The target is a putative addiction module antidote protein from Desulfovibrio sp. An276, or possibly one domain of it. The site combines a loop near the N-terminus with neighbouring helices, offering greasy patches flanked by charged side chains.

Target sequence: MCKVMKQLAVLDMADLLENEEIMAGYLSEIVATGDSDLVLSAICDIVRAKGMAAIASEAGLSREALDAALSPGAPPDLALVLQLLRAFGLKLLVAPA

Starting antibody Fv: VH: EVQLQQSGAELVRPGALVKLSCKASGFTFQLPFMHWVKQRPEQGLELIGWIFVGVGYTIYDPKFQDKASITADTSSNTAYLQLSSLTSEDTAVYYCARSLFFHSFYWGQGTTLTVSS VL: DIKMTQSPSSMSASLGESVTITCKASRDVDNLLSWYQQKPWKSPKTLIYYAKKLVDGVPSRFSGSGSGQDYSLTISSLESDDTATYYCLQNLVLPQTFGSGTKLELK

The structures and the direction of each binding change come from computation, and no measurement has confirmed them. Numbering is sequential along each chain. Antibody residues are labelled heavy or light, and unlabelled residues belong to the target. Each round is compared with the parent sequence, meaning the best design so far, which changes only when a variant ranks better.

## Round 1

Heavy L31F + light K53T ranks worse. The CDR-H1 ring keeps the packing on I22 and G25 and adds Y26. In CDR-L2, however, threonine gives up lysine's salt bridges to D35 and D37, a likely cost against this acidic patch.

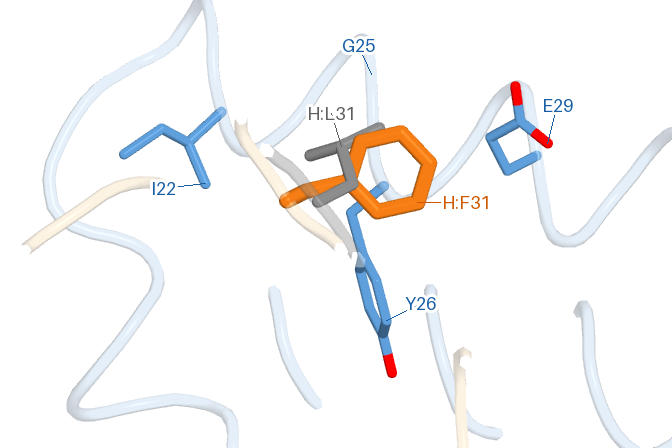
Heavy L31F near I22, G25, Y26 and E29, with the old side chain gray, the new one orange and the target blue. Dashes in these pictures mark polar contacts in a single prediction; the text counts only contacts that most of the models share.

## Round 2

Heavy F52Y + heavy F101D also ranks worse. The CDR-H2 tyrosine hydrogen bonds to the L16 backbone but loses M13 and I22. In CDR-H3, aspartate surrenders the packing on Q7, Y26 and I30 and puts a charge beside greasy residues. Either could be responsible.

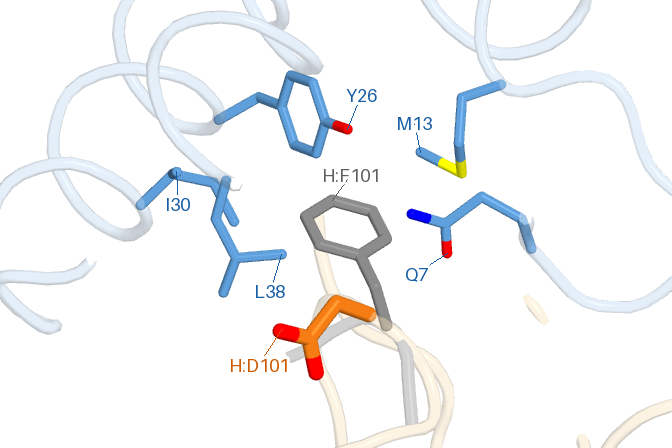
Heavy F101D with Q7, M13, Y26, I30 and L38.

## Round 3

With heavy F102R + light Y49F, the ranking is about the same. The CDR-H3 arginine trades packing on L8 and L11 for a hydrogen bond to the L11 backbone. The framework phenylalanine lacks the hydroxyl that bonded to D35. The pose shifts, and new contacts along A9 to L11 may offset the losses.

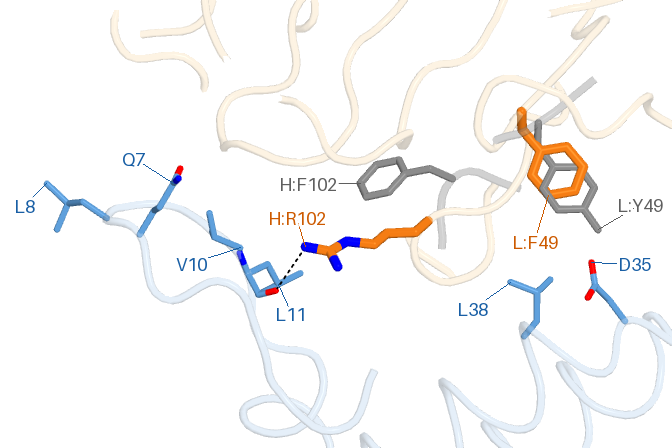
Heavy F102R and light Y49F with Q7, L8, V10, L11, D35 and L38.

## Round 4

Heavy G54A + heavy F102M ranks better and becomes the parent sequence. Alanine's methyl lets CDR-H2 pack on I22, which glycine only grazed. Methionine leaves L8 and L11 and just brushes Q7. The added methyl is the easier explanation, though neither mutation is tested alone.

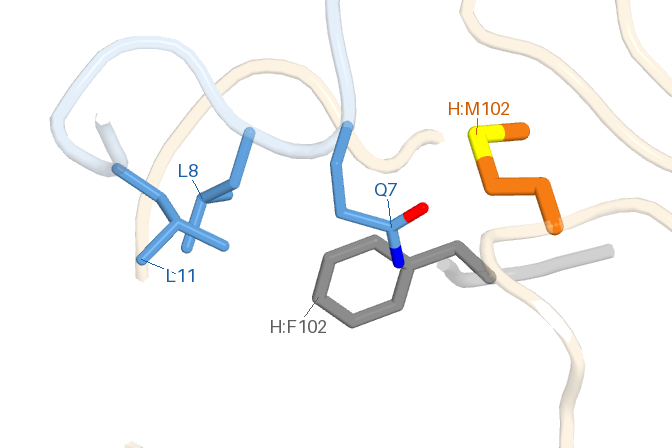
Heavy F102M beside Q7, L8 and L11.

## Round 5

Heavy T28S + heavy F33M ranks worse. Serine loses only a faint touch on E29. The likelier cost is at heavy 33 in CDR-H1, where the ring spanned L11, M13 and L16 and the slimmer methionine holds only M13.

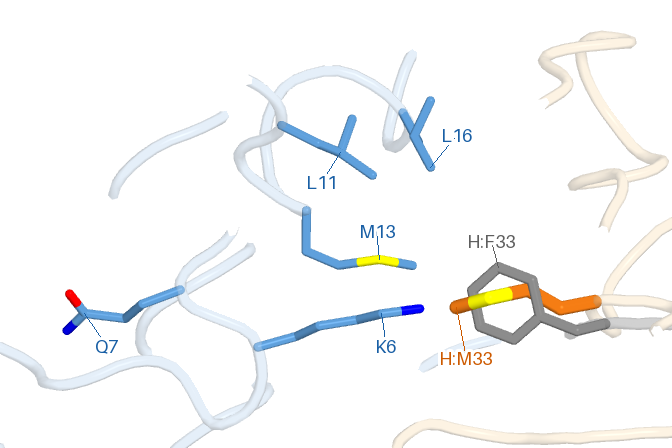
Heavy F33M with K6, Q7, L11, M13 and L16.

## Round 6

The pair heavy L100Q + light Y49N ranks far worse. Glutamine still lies against E29 but makes CDR-H3 more polar. Asparagine loses tyrosine's hold on D35 and L38, and heavy F52 slips off M13. Round 3 tolerated losing the D35 bond, so lost hydrophobic packing may matter more.

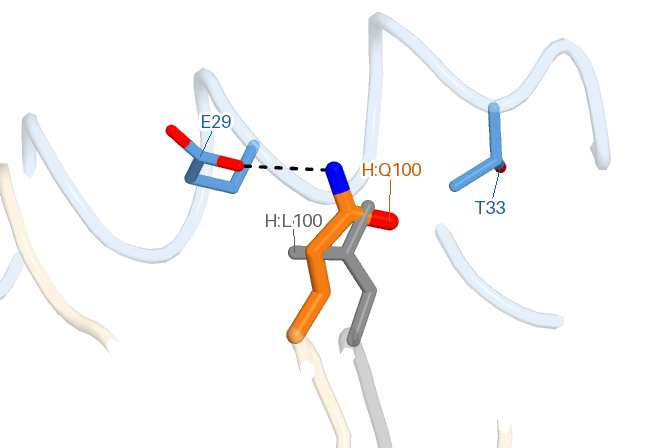
Heavy L100Q beside E29 and T33.

## Round 7

Heavy F101G + heavy M102F ranks worse. Glycine gives up packing on Q7 and I30, while the restored phenylalanine next door covers Q7, L8 and L11. The new packing apparently does not pay for the combined change.

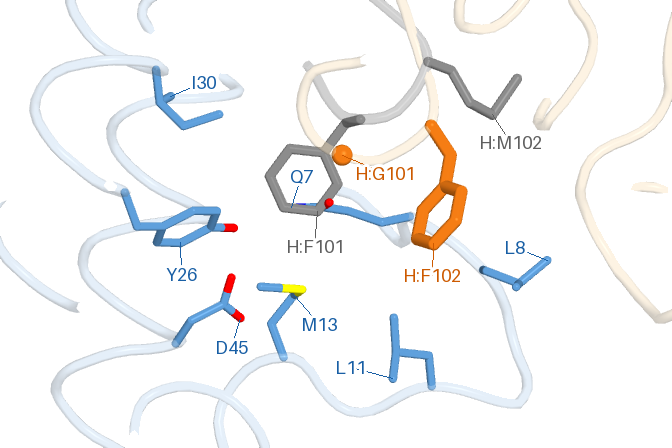
Heavy F101G and heavy M102F with Q7, L8, L11, M13, Y26, I30 and D45.

## Round 8

Heavy T28N + heavy L31V ranks better, and both mutations carry forward. Asparagine packs on E29, which threonine hardly reached, and forms a backbone hydrogen bond with it. Valine extends leucine's G25 contact to Y26 and E29. Together they plausibly seat CDR-H1 more snugly on this helix.

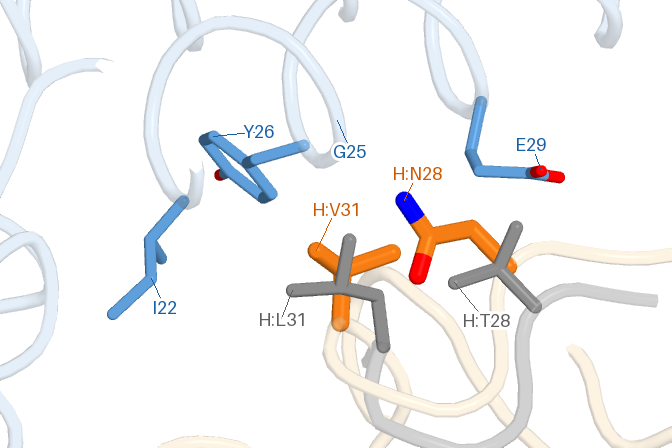
Heavy L31V and heavy T28N against I22, G25, Y26 and E29.

## Round 9

Heavy V53P + heavy V55T leaves the ranking essentially unchanged. In CDR-H2, heavy 53 has no lasting target contact before or after, and threonine rests on E18 much as the similarly shaped valine did.

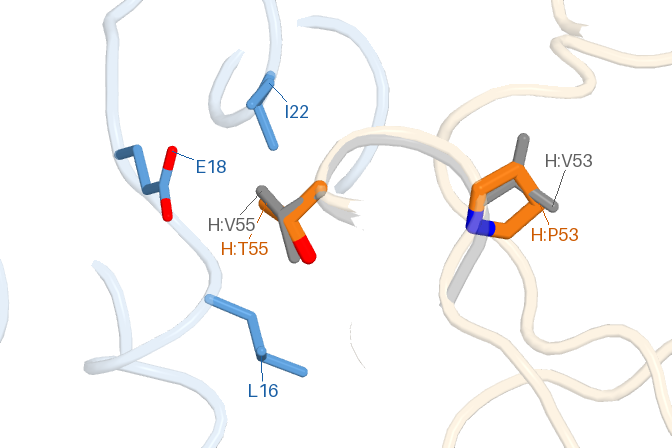
Heavy V55T and heavy V53P near L16, E18 and I22.

## Round 10

Light L32Y + light L92Y ranks about level with the parent sequence. In CDR-L1, tyrosine only skims K6, where leucine packed, and light D30 loses its salt bridge to K6. The CDR-L3 tyrosine keeps the packing and backbone pairing with A9. A new backbone hydrogen bond between heavy F101 and Q7 may compensate.

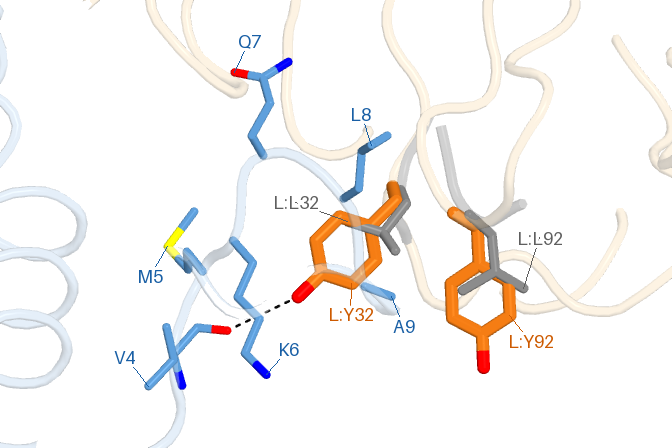
Light L92Y and light L32Y along V4 to A9.

## Round 11

For heavy N28I + heavy H103E, the ranking barely moves. Isoleucine keeps the packing and backbone hydrogen bond with E29 and adds G25, suggesting that asparagine's amide is dispensable. Neither histidine nor glutamate at heavy 103 in CDR-H3 engages the target steadily here.

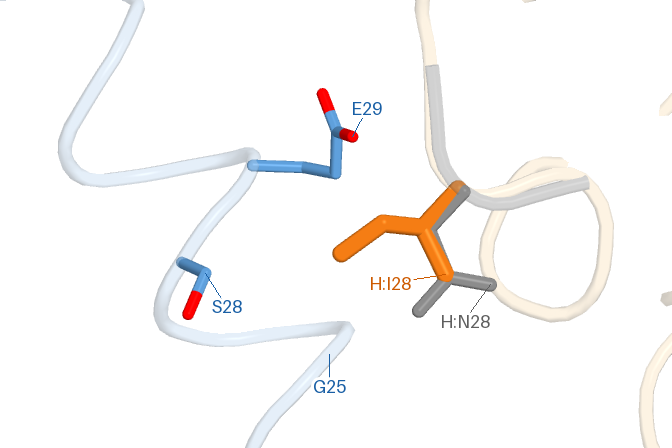
Heavy N28I with G25, S28 and E29.

## Round 12

Heavy V55T + heavy F101G ranks better and is the new parent sequence. Threonine adds L16 to its E18 contact. Glycine abandons the packing on Q7, Y26, I30 and L38, and heavy R98 loses its salt bridge to E29, but heavy M102 settles on L11 and light L94 on V10.

Removing the ring may let CDR-H3 resettle. Yet these mutations appeared separately in rounds 7 and 9 without a gain, so any benefit seems to depend on the surrounding sequence.

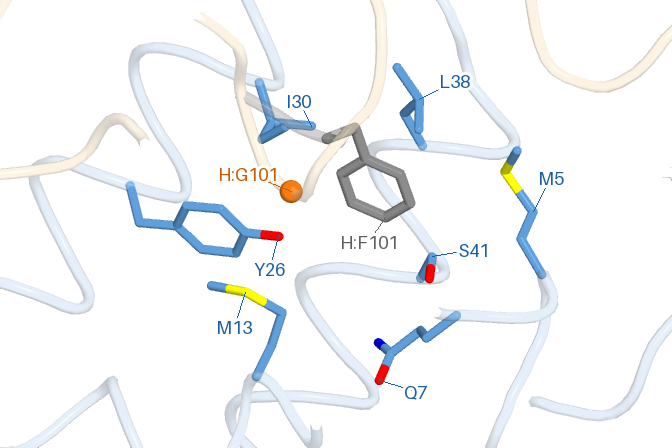
Heavy F101G with M5, Q7, M13, Y26, I30, L38 and S41.

## Round 13

On this parent sequence, light L32Y + light L92Y ranks worse. Light Y32 packs on K6 and bonds to its backbone, but loses Q7, while light Y50 loses its own bond to that backbone. Unlike in round 10, light 92 no longer pairs with the A9 backbone, which may explain the difference.

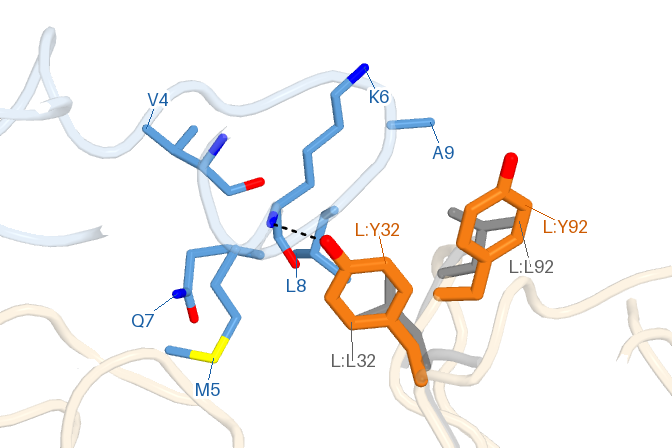
Light L32Y and light L92Y beside V4 to A9.

## Round 14

Heavy Y57K + heavy S104I ranks far worse. Lysine in CDR-H2 scarcely reaches L16, where the ring packed. The pose shifts and light L32 leaves K6 and Q7. Losing the ring is a plausible cause, although heavy 104, with no steady target contact either way, could alter the shape of CDR-H3.

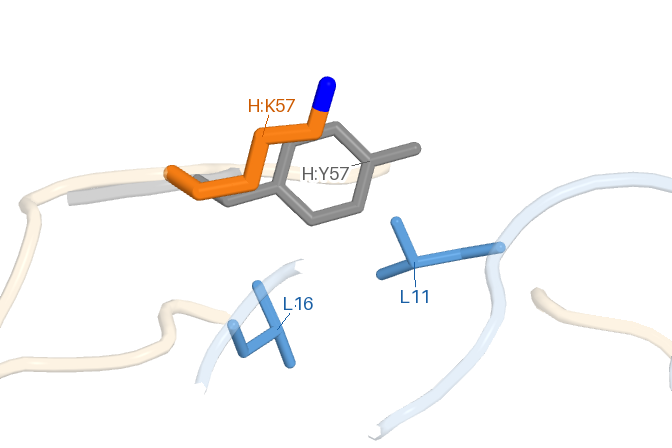
Heavy Y57K beside L11 and L16.

## Round 15

The variant heavy S99G + light L92Y ranks worse. Tyrosine keeps the A9 backbone pairing and adds packing there. Heavy 99 stays clear of the target, but heavy F52, heavy L100 and heavy M102 lose M13, I30 and L11 respectively. Glycine may loosen CDR-H3, at a cost that new hydrogen bonds to K6 and Q7 do not cover.

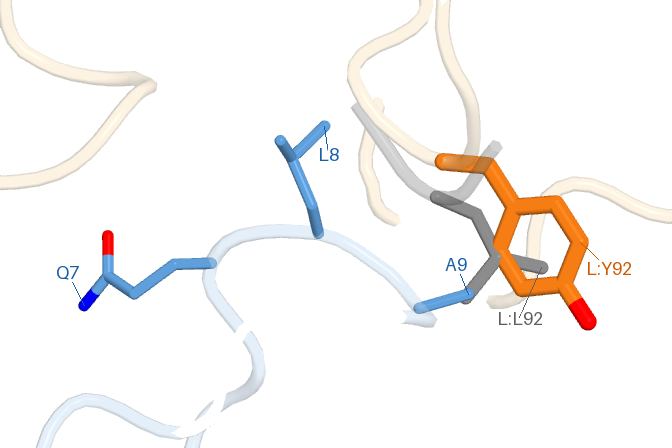
Light L92Y with Q7, L8 and A9.

## Round 16

Heavy F33Y + light Y50R ranks far worse. The heavy-chain tyrosine keeps M13 and L16 but loses L11. In CDR-L2, arginine gives up the packing on M5 and K6 and the hydrogen bond to the K6 backbone. The pairing of light L92 with A9 goes too, so a looser grip on the loop probably contributes.

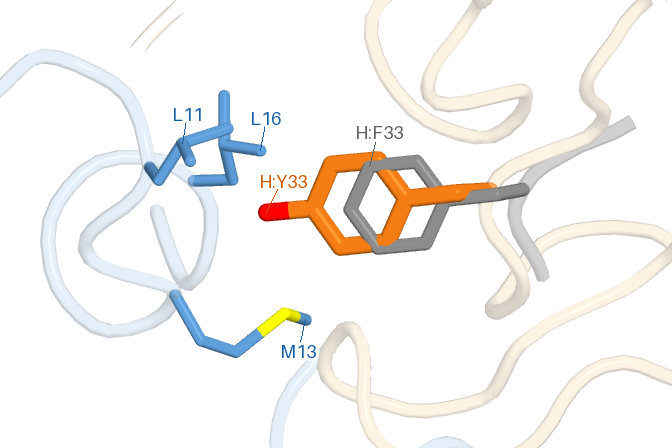
Heavy F33Y against L11, M13 and L16.

## Round 17

With heavy A54V + light D30G, the design ranks far worse. Valine still packs on I22, but glycine in CDR-L1 removes the packing and salt bridge with K6. The pose shifts, pulling light L32 off K6 and Q7. Round 10 tolerated losing that salt bridge, so glycine's flexibility or valine's bulk may also matter.

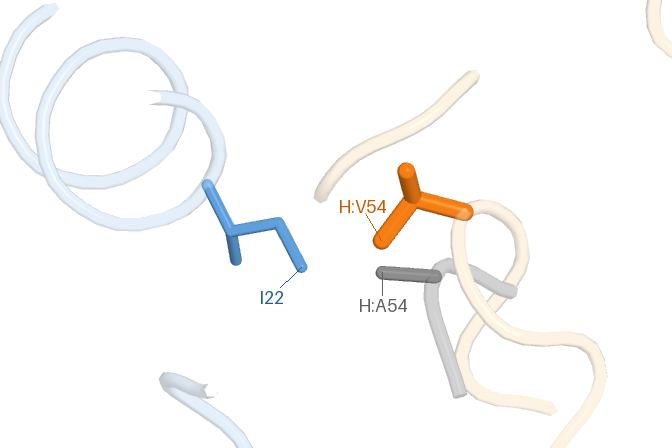
Heavy A54V beside I22.

## Round 18

Heavy F52L + light K53I ranks far worse. Leucine holds L16 but loses M13. Isoleucine forfeits the packing on M5 and the salt bridges to D35 and D37, and the pose shifts. Both losses echo rounds 1 and 2.

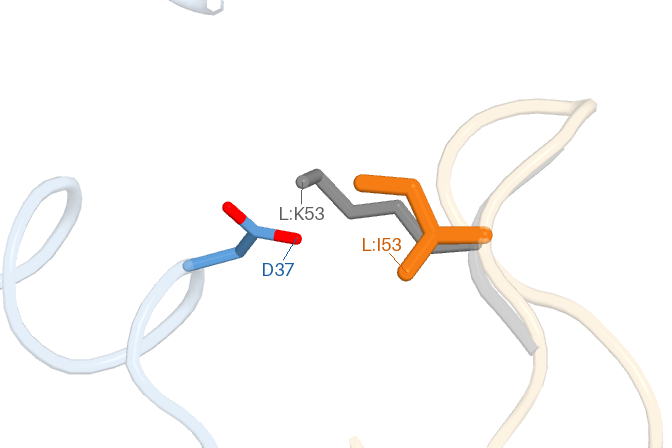
Light K53I near D37, with the old binder laid onto the new pose.

## What the target wants

The best design is the round 12 variant, heavy T28N + L31V + G54A + V55T + F101G + F102M, with the light chain unchanged. It ranks far better than the start, and its predicted interface is confident.

Final sequence: VH: EVQLQQSGAELVRPGALVKLSCKASGFNFQVPFMHWVKQRPEQGLELIGWIFVATGYTIYDPKFQDKASITADTSSNTAYLQLSSLTSEDTAVYYCARSLGMHSFYWGQGTTLTVSS VL: DIKMTQSPSSMSASLGESVTITCKASRDVDNLLSWYQQKPWKSPKTLIYYAKKLVDGVPSRFSGSGSGQDYSLTISSLESDDTATYYCLQNLVLPQTFGSGTKLELK

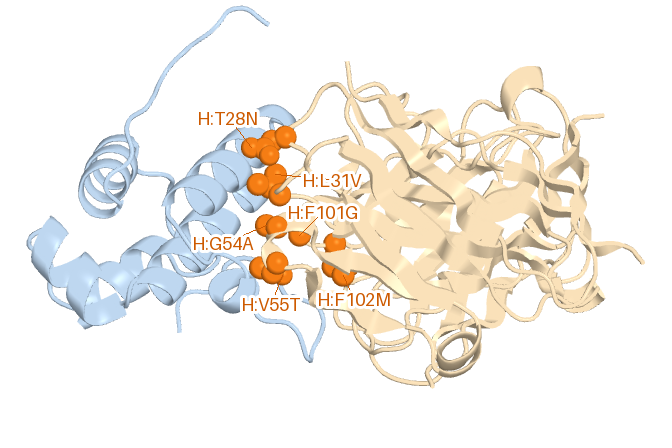
The final complex, with the target pale blue, the binder pale orange and side chains that differ from the start as orange spheres.

Mutations always came in pairs, so single-position preferences are inferences. The predictions favor aromatic cover over L11, M13 and L16, from heavy F33, heavy F52 and heavy Y57. They favor compact side chains against the helix from I22 to I30, namely heavy V31 and heavy A54, with asparagine or isoleucine at heavy 28 and hydrophobic heavy L100 alongside. Heavy G101 is favored only in context, here with heavy M102 and heavy T55.

On the light chain, the predictions favor positive light K53 facing D35 and D37, negative light D30 facing K6, and rings at light 49 and light 50 against L38 and M5. Light L32 on K6 and Q7, and light L92 paired with the A9 backbone, complete the hold on the loop. They disfavor neutralizing light K53, replacing the rings over L11 to L16, or trading hydrophobic packing for an isolated hydrogen bond.